Designing a small helical binder for a bacterial SCP2 domain

The target is a bacterial SCP2 domain-containing protein: MAYKFPSEEWIAEFGKAINANEEYKRTAATWEGDVVLIFKAEPAIGLDEDFCVWADLWHGECREIKKVTLEEAQKAPFVIMGSYANIKQVFQGKLGPAKATTQGKIKVKGNLPTLVRHLKAIEAMIKCAASIPTKFLDE

The starting design is a 72-residue minibinder: SKYFDEFMPIVERYTKMLVKEDRGEGLSEEEIIKDVIKAAKFLIKEFGIKNPKIKKKTVERAIKFGKKLINN

The two are predicted to dock like this:
Amino acid sequence: MAYKFPSEEWIAEFGKAINANEEYKRTAATWEGDVVLIFKAEPAIGLDEDFCVWADLWHGECREIKKVTLEEAQKAPFVIMGSYANIKQVFQGKLGPAKATTQGKIKVKGNLPTLVRHLKAIEAMIKCAASIPTKFLDE
Amino acid sequence: SKYFDEFMPIVERYTKMLVKEDRGEGLSEEEIIKDVIKAAKFLIKEFGIKNPKIKKKTVERAIKFGKKLINN
């Protein structure tokens, strides 16, 4: 079964994948802080509004993951935002997160030193996303 | 100092990940070093570093570190 990307069903599978990943648990053991991922609206592919994902990430666990409004999303201590295409490339392992951020393809709000210290956890999370049977909006 | 104890370790960690990403894509040393420079400038901006001498030193150190990573 393939899950539509992005969707509430897909992000539920993402939370499960994170909680099943021992590499993430180890590399994110000291992580404290909710993280929001924002897919910018792109009506041409059926993404009529910003799609905002709120993840309660704490000490190597995803305690809750859900769709939220853009207004709610802005309250998170860490906000990661990009186009559907750029986020897809990162989650497919086709675009490295450090390179994406440097090139402005992924925008980051929050404590950057803390994010940089946890780059291996970010890499593990990307592998979790890549493990989900996925049906992309643009295919 | 904060520069050596806090900022430069962040530059080095970011550079290490970027070099890993670019090597995985098969980029040449010249292409990787161009990306290392862009990353150093990005971090300088994000950390609010305004001093031109510190900016230059940061870029120079990032290049040296990046070349060390590529040649090992």

The site is a mostly helical stretch of the target from Gly96 to Glu123, faced by the binder's first two helices. Below, residues numbered 96 or higher are the target's, and the rest are the binder's. All structures and binding outcomes here are computed, not measured. Each step mutates the best design so far and is compared with it.

Step 1. What happens when Tyr14 changes to Arg, Glu21 to Asn and Phe47 to Lys? Tyr14 hydrogen-bonds to Ala98 and Thr102 and rests against Val116. Glu21 bonds to the backbone of Ala98 and Lys99, and Phe47 lies on Pro113.

Result: Predicted affinity falls sharply, and no reliable pose emerges. Replacing aromatic rings with positive charges probably suits this largely nonpolar surface poorly, though no single mutation can be blamed.

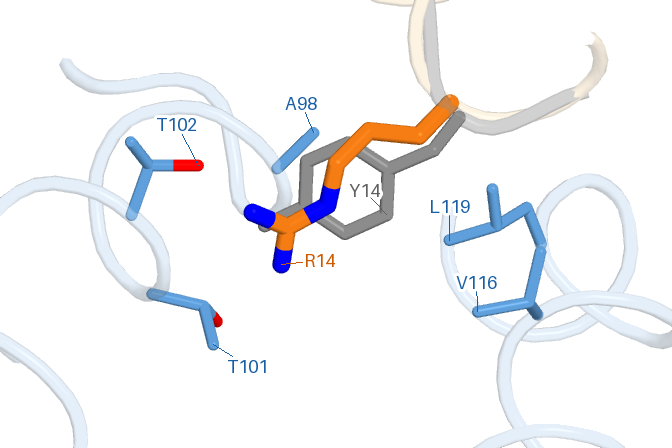
Tyr14 to Arg, overlaid on the earlier pose near Ala98, Thr102 and Val116, with the old side chain gray, the new one orange and the target blue. These views use one predicted model apiece and draw its polar contacts as dashes; the text goes by what most predictions agree on, which may be fewer bonds.

Step 2. How does the design fare with Leu18 to Lys, Phe42 to Arg and Leu43 to Tyr? Leu18 packs against Lys99, Phe42 covers Thr101 and Leu112, and Leu43 grazes Leu112.

Result: The variant badly underperforms in silico and cannot be placed with confidence. Positive charge beside Lys99 and crowding near Leu112 are both possible causes.

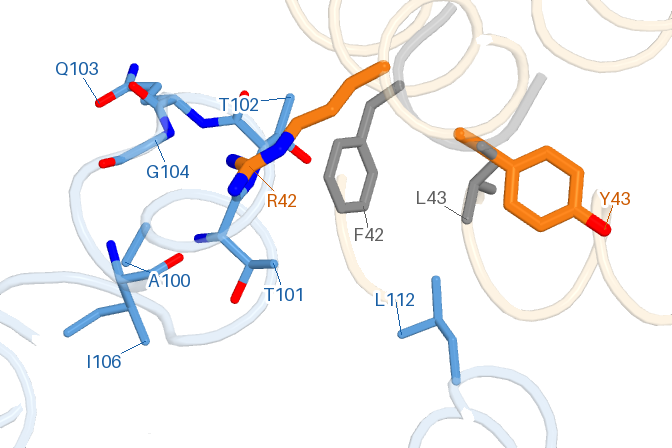
Phe42 to Arg and Leu43 to Tyr, overlaid on the earlier pose near Thr101, Thr102 and Leu112.

Step 3. What does Met17 to Gln do? The methionine, in the first helix, sits against Ala98 and Leu119.

Result: Predicted affinity rises, and this becomes the best design so far. Gln17 keeps that packing and adds a hydrogen bond to Glu123, while Ile10 gains contact with Arg117. Glutamine likely suits this border between nonpolar and charged surface because it has methionine's reach with a polar tip.

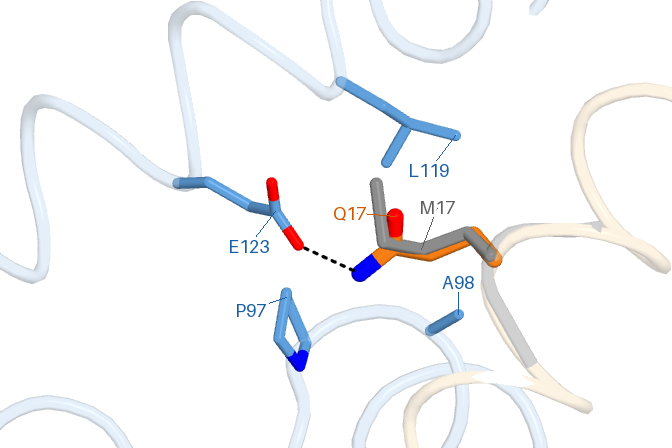
Met17 to Gln, with Ala98, Leu119 and Glu123.

Step 4. What follows from Arg13 to Leu? The arginine lies along Val116 and Arg117.

Result: Predicted affinity is about the same, so Arg13 stays. Leucine touches the same residues, suggesting that the charge matters little here.

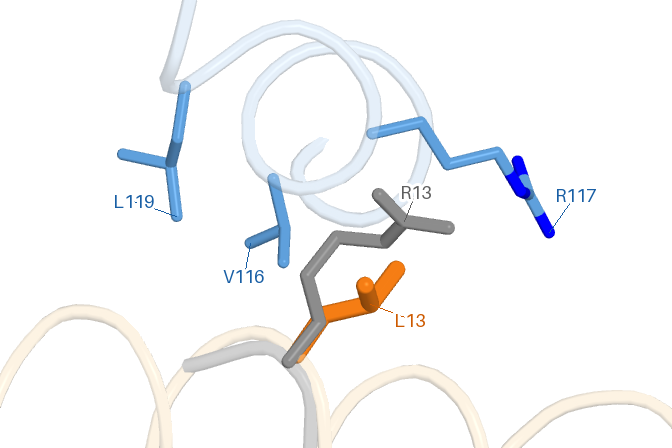
Arg13 to Leu, with Val116, Arg117 and Leu119.

Step 5. What is the effect of Asp22 to Glu, Glu25 to Asp and Phe42 to Gln? Both acids form salt bridges with Lys99, while Phe42 rests on Thr101 and Leu112.

Result: This variant outperforms the best design so far in silico, and all three mutations are carried forward. Asp25 keeps the salt bridge, Glu22 packs against Lys99, and Gln42 hydrogen-bonds to the Thr102 backbone. Asp35 trades its bridge to Lys99 for a hydrogen bond to Gln103, and both it and Leu18 now touch Thr102. A closer fit around Thr102 may explain the gain, but the credit belongs to the set.

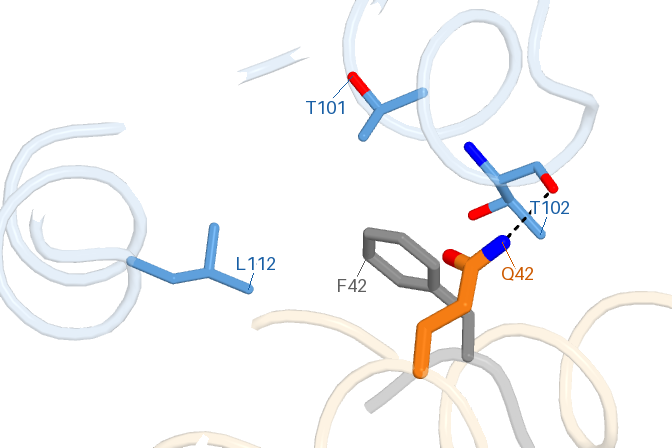
Phe42 to Gln, with Thr101, Thr102 and Leu112.

Step 6. How does Lys38 to Arg compare? This lysine, in the second helix, leans on Thr102.

Result: Predicted affinity holds level, and Lys38 remains. Arginine makes the same contact, so either long, basic side chain seems to serve.

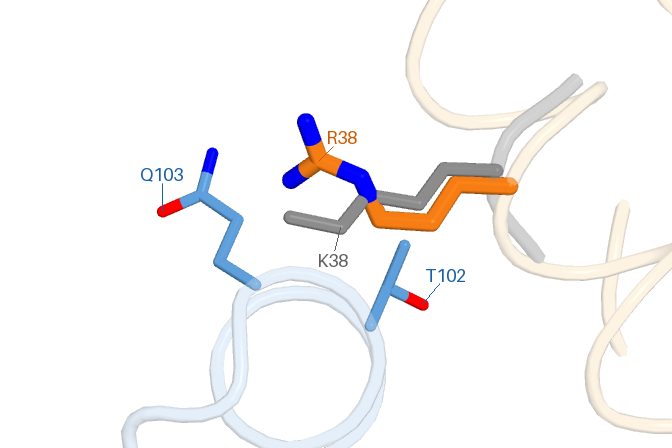
Lys38 to Arg, with Thr102 and Gln103.

Step 7. What comes of Glu46 to Arg? The glutamate packs against Leu112.

Result: The variant performs much the same in silico and is not kept. Arg46 still touches Leu112 and adds hydrogen bonds to the backbone of Val108 and Gly110. Such bonds may do little more than replace bonds to water.

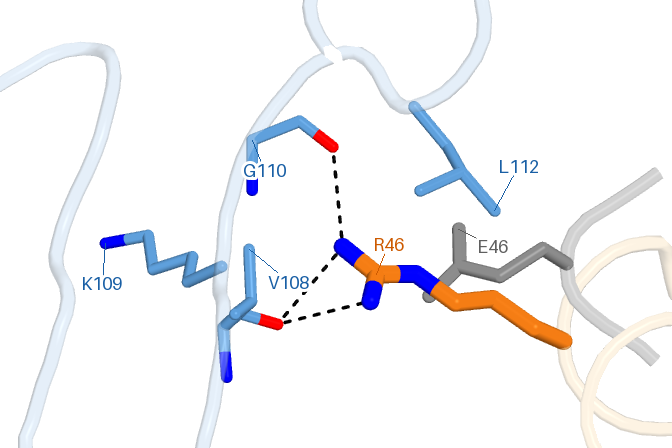
Glu46 to Arg, with Val108, Gly110 and Leu112.

Step 8. What does Arg13 to Leu do in the present design? The arginine now rests on Val116 and Leu119.

Result: Predicted affinity is again essentially unchanged, and Arg13 stays. Leucine only brushes those residues, which suggests that close packing here contributes little.

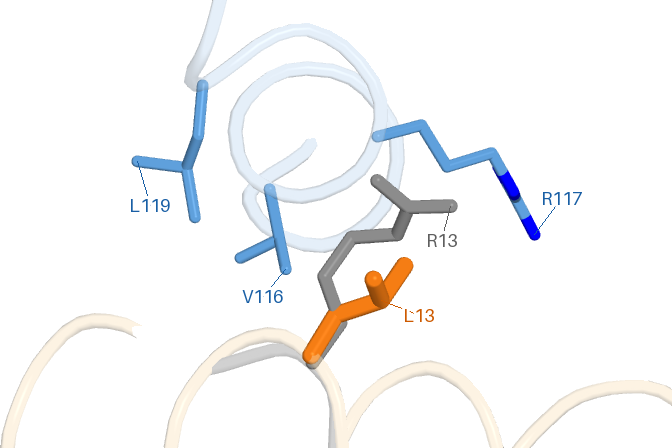
Arg13 to Leu, beside Val116, Arg117 and Leu119.

Step 9. What if Leu27 to Asp is combined with Lys38 to Arg and Glu46 to Arg? Leu27, in the loop between the helices, grazes Lys99. Lys38 touches Thr102, and Glu46 touches Leu112.

Result: There is no clear change in predicted affinity, and none is adopted. Asp27 forms a salt bridge with Lys99, Arg38 bonds to the backbone of Thr102 and Gln103, and Arg46 to that of Val108 and Gly110. The added contacts do not explain the flat outcome.

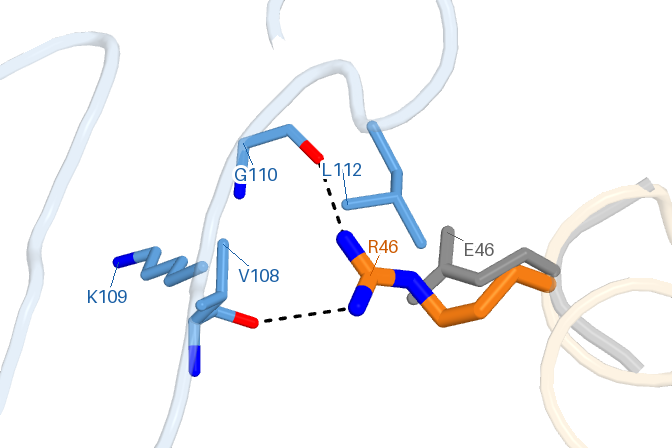
Glu46 to Arg, beside Val108, Gly110 and Leu112.

Step 10. How does the design respond to Ile10 to Val? The isoleucine sits against Pro113, Val116 and Arg117.

Result: The two designs are comparable in silico, and Ile10 is retained. Valine reaches the same residues, so the extra carbon appears dispensable.

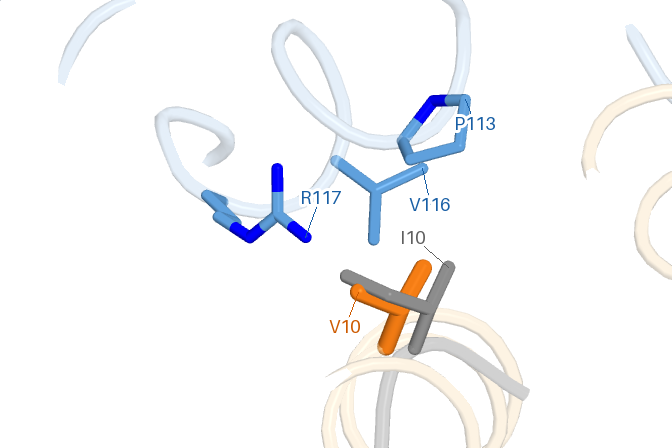
Ile10 to Val, with Pro113, Val116 and Arg117.

Step 11. What about Ile10 to Val together with Arg13 to His and Glu21 to Asp? Ile10 and Arg13 flank Val116. Glu21 lies across Gly96, Pro97 and Ala98 and bonds to the backbone of Ala98 and Lys99.

Result: Predicted affinity is far lower. Val10 and His13 keep their contacts. Asp21 keeps the backbone bonds but no longer packs on Pro97 or Ala98. Gln17 and Gln42 lose their hydrogen bonds, and Phe47 leaves Pro113. Since Val10 alone is tolerated, the shorter acid may be pulling the binder out of position, although His13 could contribute.

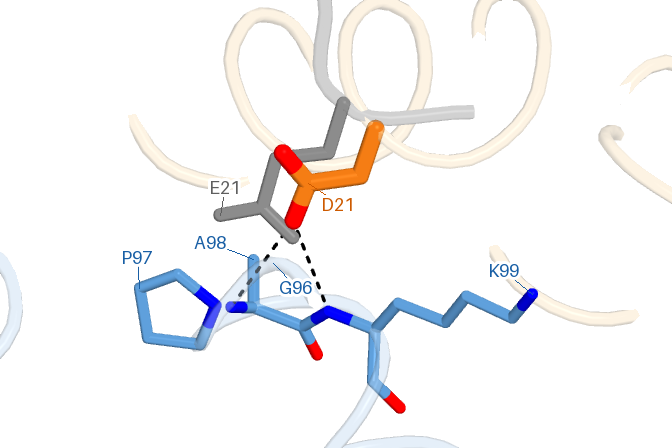
Glu21 to Asp, with Gly96, Pro97, Ala98 and Lys99.

Step 12. Where do Lys38 to Arg, Glu46 to Arg and Phe47 to Leu lead? The old side chains touch Thr102, Leu112 and Pro113, respectively.

Result: Predicted affinity stays about level, and the set is not kept. The arginines bond to the backbone as in step 9, and Leu47 contacts Leu112 and Pro113. Ile10 slips off Arg117, and Tyr14 off Val116. In this combination, position 47 seems not to need an aromatic ring.

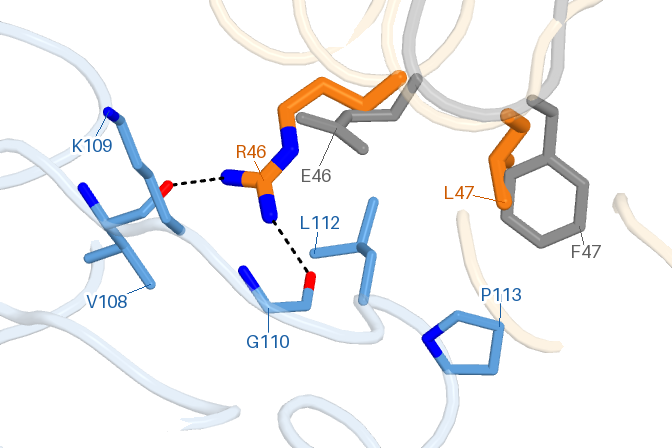
Glu46 to Arg and Phe47 to Leu, with Val108, Gly110, Leu112 and Pro113.

Step 13. What happens with Ile10 to Leu, Arg13 to Trp and Tyr14 to Ile? All three original residues touch Val116, and Tyr14 also hydrogen-bonds to Ala98 and Thr102.

Result: The variant underperforms by a wide margin in silico. Leu10 and Trp13 still pack on Val116, but Ile14 scarcely reaches the target and has no hydroxyl to bond with. Gln17 and Lys20 both lose hold of Glu123. Removing the tyrosine is the likeliest cause, though it is not tested alone.

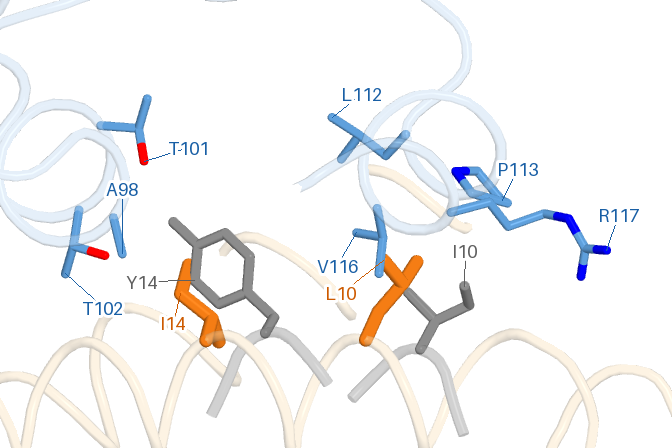
Tyr14 to Ile and Ile10 to Leu, with Ala98, Thr102, Pro113 and Val116.

Step 14. What does Glu30 to Lys do? This glutamate, in the second helix, has no lasting contact with the target.

Result: Predicted affinity hardly moves, and Glu30 stays. The lysine makes no lasting contact either, which probably explains why reversing the charge matters so little.

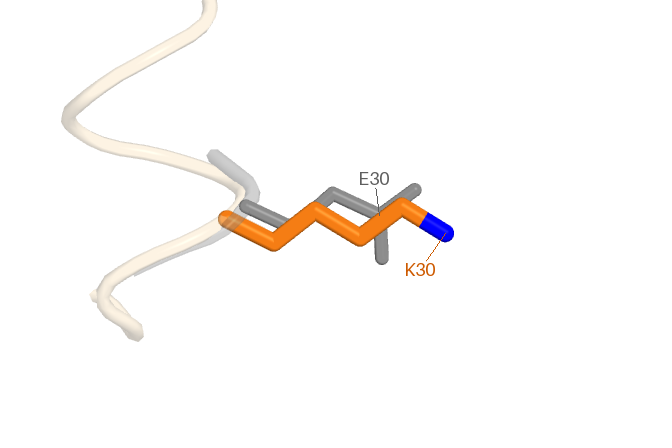
Glu30 to Lys, with no target residue near enough to draw.

Step 15. How do Arg13 to Leu, Asp25 to Phe and Leu27 to Pro fare together? Arg13 rests on Val116 and Leu119, Asp25 pairs with Lys99, and Leu27 brushes that lysine.

Result: Predicted affinity falls steeply. Phe25 makes no stable contact, Leu13 and Pro27 touch only lightly, and Tyr14 loses its bonds to the Ala98 backbone and the Thr102 side chain. Leu13 alone is neutral, so suspicion falls on the lost salt bridge or a loop stiffened by proline.

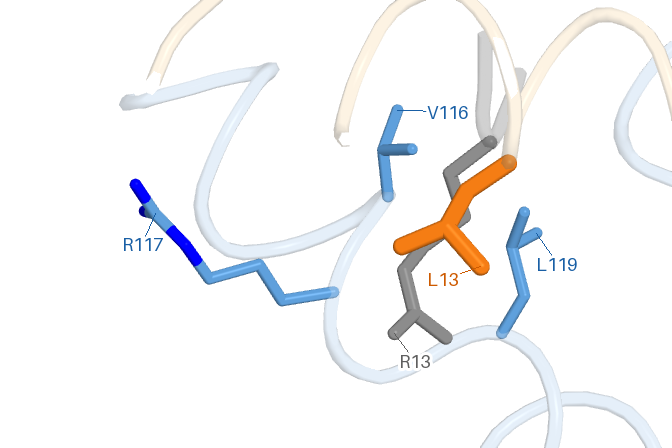
Arg13 to Leu, near Val116, Arg117 and Leu119.

Step 16. What is the outcome of Glu21 to Pro, Leu27 to Tyr and Ala39 to Glu? Glu21 bonds to the backbone of Ala98 and Lys99, while Leu27 and Ala39 lightly touch Lys99 and Thr102, respectively.

Result: Predicted affinity is much lower, with no dependable pose. Proline cannot make those bonds and tends to break helices, so it is a plausible cause, but the other mutations may share the blame.

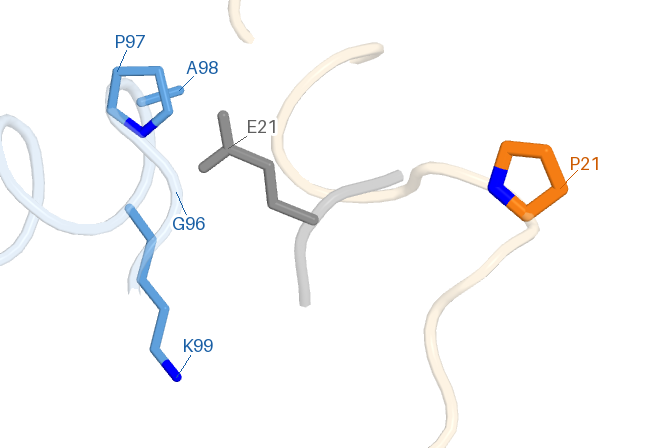
Glu21 to Pro, overlaid on the earlier pose near Gly96, Pro97, Ala98 and Lys99.

Step 17. What follows from Leu18 to Tyr? The leucine nestles against Ala98, Lys99 and Thr102, one helical turn from Tyr14.

Result: This single mutation underperforms heavily in silico. Tyr18 hydrogen-bonds to the Ala98 backbone and the Thr102 side chain, while Tyr14 loses those very bonds and now touches Leu112. The larger residue appears to displace its neighbor, so its new bonds come at the expense of existing ones.

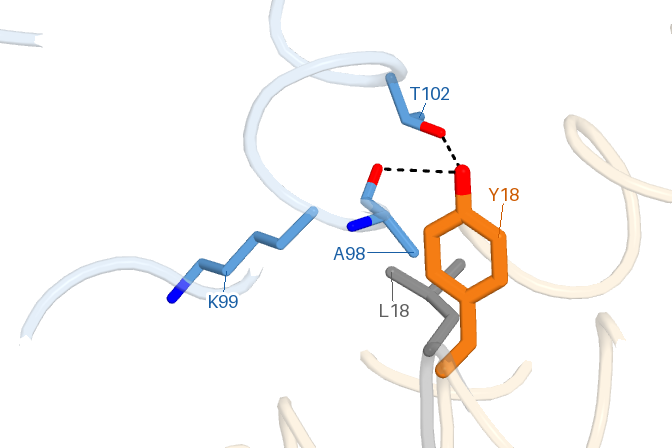
Leu18 to Tyr, with Ala98, Lys99 and Thr102.

Step 18. How does the design respond to Gln17 to Arg, Leu18 to Trp and Glu46 to Asp? Gln17 packs on Ala98 and Leu119 and bonds to Glu123. Leu18 sits against Ala98, Lys99 and Thr102, and Glu46 against Leu112.

Result: Predicted affinity falls a long way, and no trustworthy pose is found. Crowding by Trp18 would fit step 17, although the mutations cannot be separated.

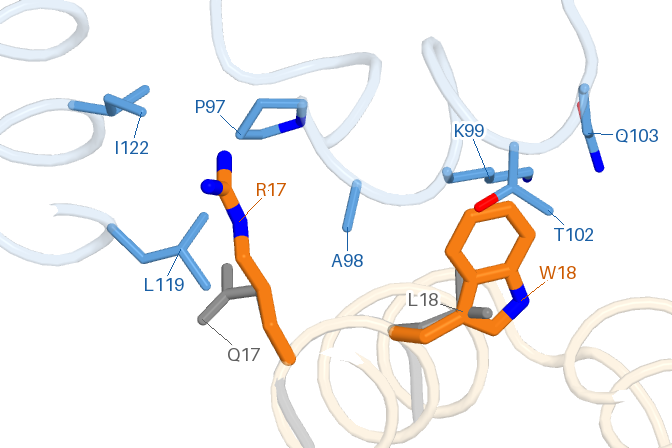
Leu18 to Trp and Gln17 to Arg, overlaid on the earlier pose near Ala98, Lys99, Thr102 and Leu119.

The best design overall is the one from step 5, carrying Met17 to Gln, Asp22 to Glu, Glu25 to Asp and Phe42 to Gln. Its predicted affinity is far higher than that of the start, and its interface is modelled with confidence.

Its sequence is: SKYFDEFMPIVERYTKQLVKEERGDGLSEEEIIKDVIKAAKQLIKEFGIKNPKIKKKTVERAIKFGKKLINN

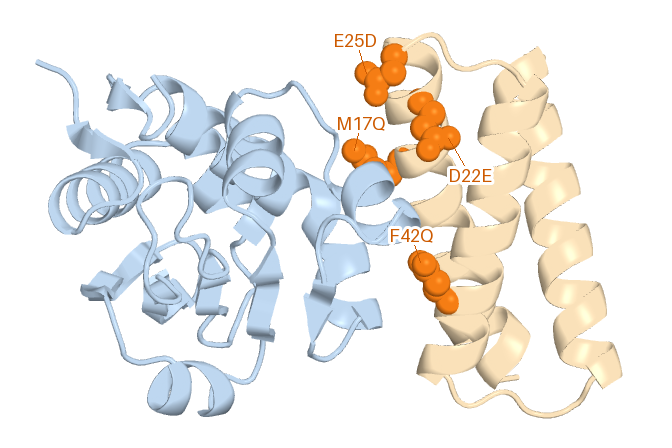
The final complex, with the target pale blue, the binder pale orange and the side chains that differ from the start as orange spheres.

The predictions favor a binder centered on the target's Ala98, Lys99 and Thr102. They favor tyrosine at position 14 to bond with Ala98 and Thr102, a compact leucine at 18 beside it, and glutamate at 21 to reach the backbone of Ala98 and Lys99, though the evidence for 14 and 21 comes from combined mutations. Glutamine at 17 suits the span from Leu119 to Glu123, which Lys20 also holds. Glu22 and Asp25 near Lys99, with Gln42 at the Thr102 backbone, are favored as a group. Nonpolar side chains at 10 and 47 cover Pro113 and its neighbors, with some latitude in size.

Positions 13, 30, 38 and 46 tolerate some substitution, but extra polar contacts at 38 and 46 bring no predicted gain. The predictions argue against a bulky ring at 18 and, less directly, against replacing Tyr14, shortening Glu21, removing the acid at 25, or putting proline at 21 or 27.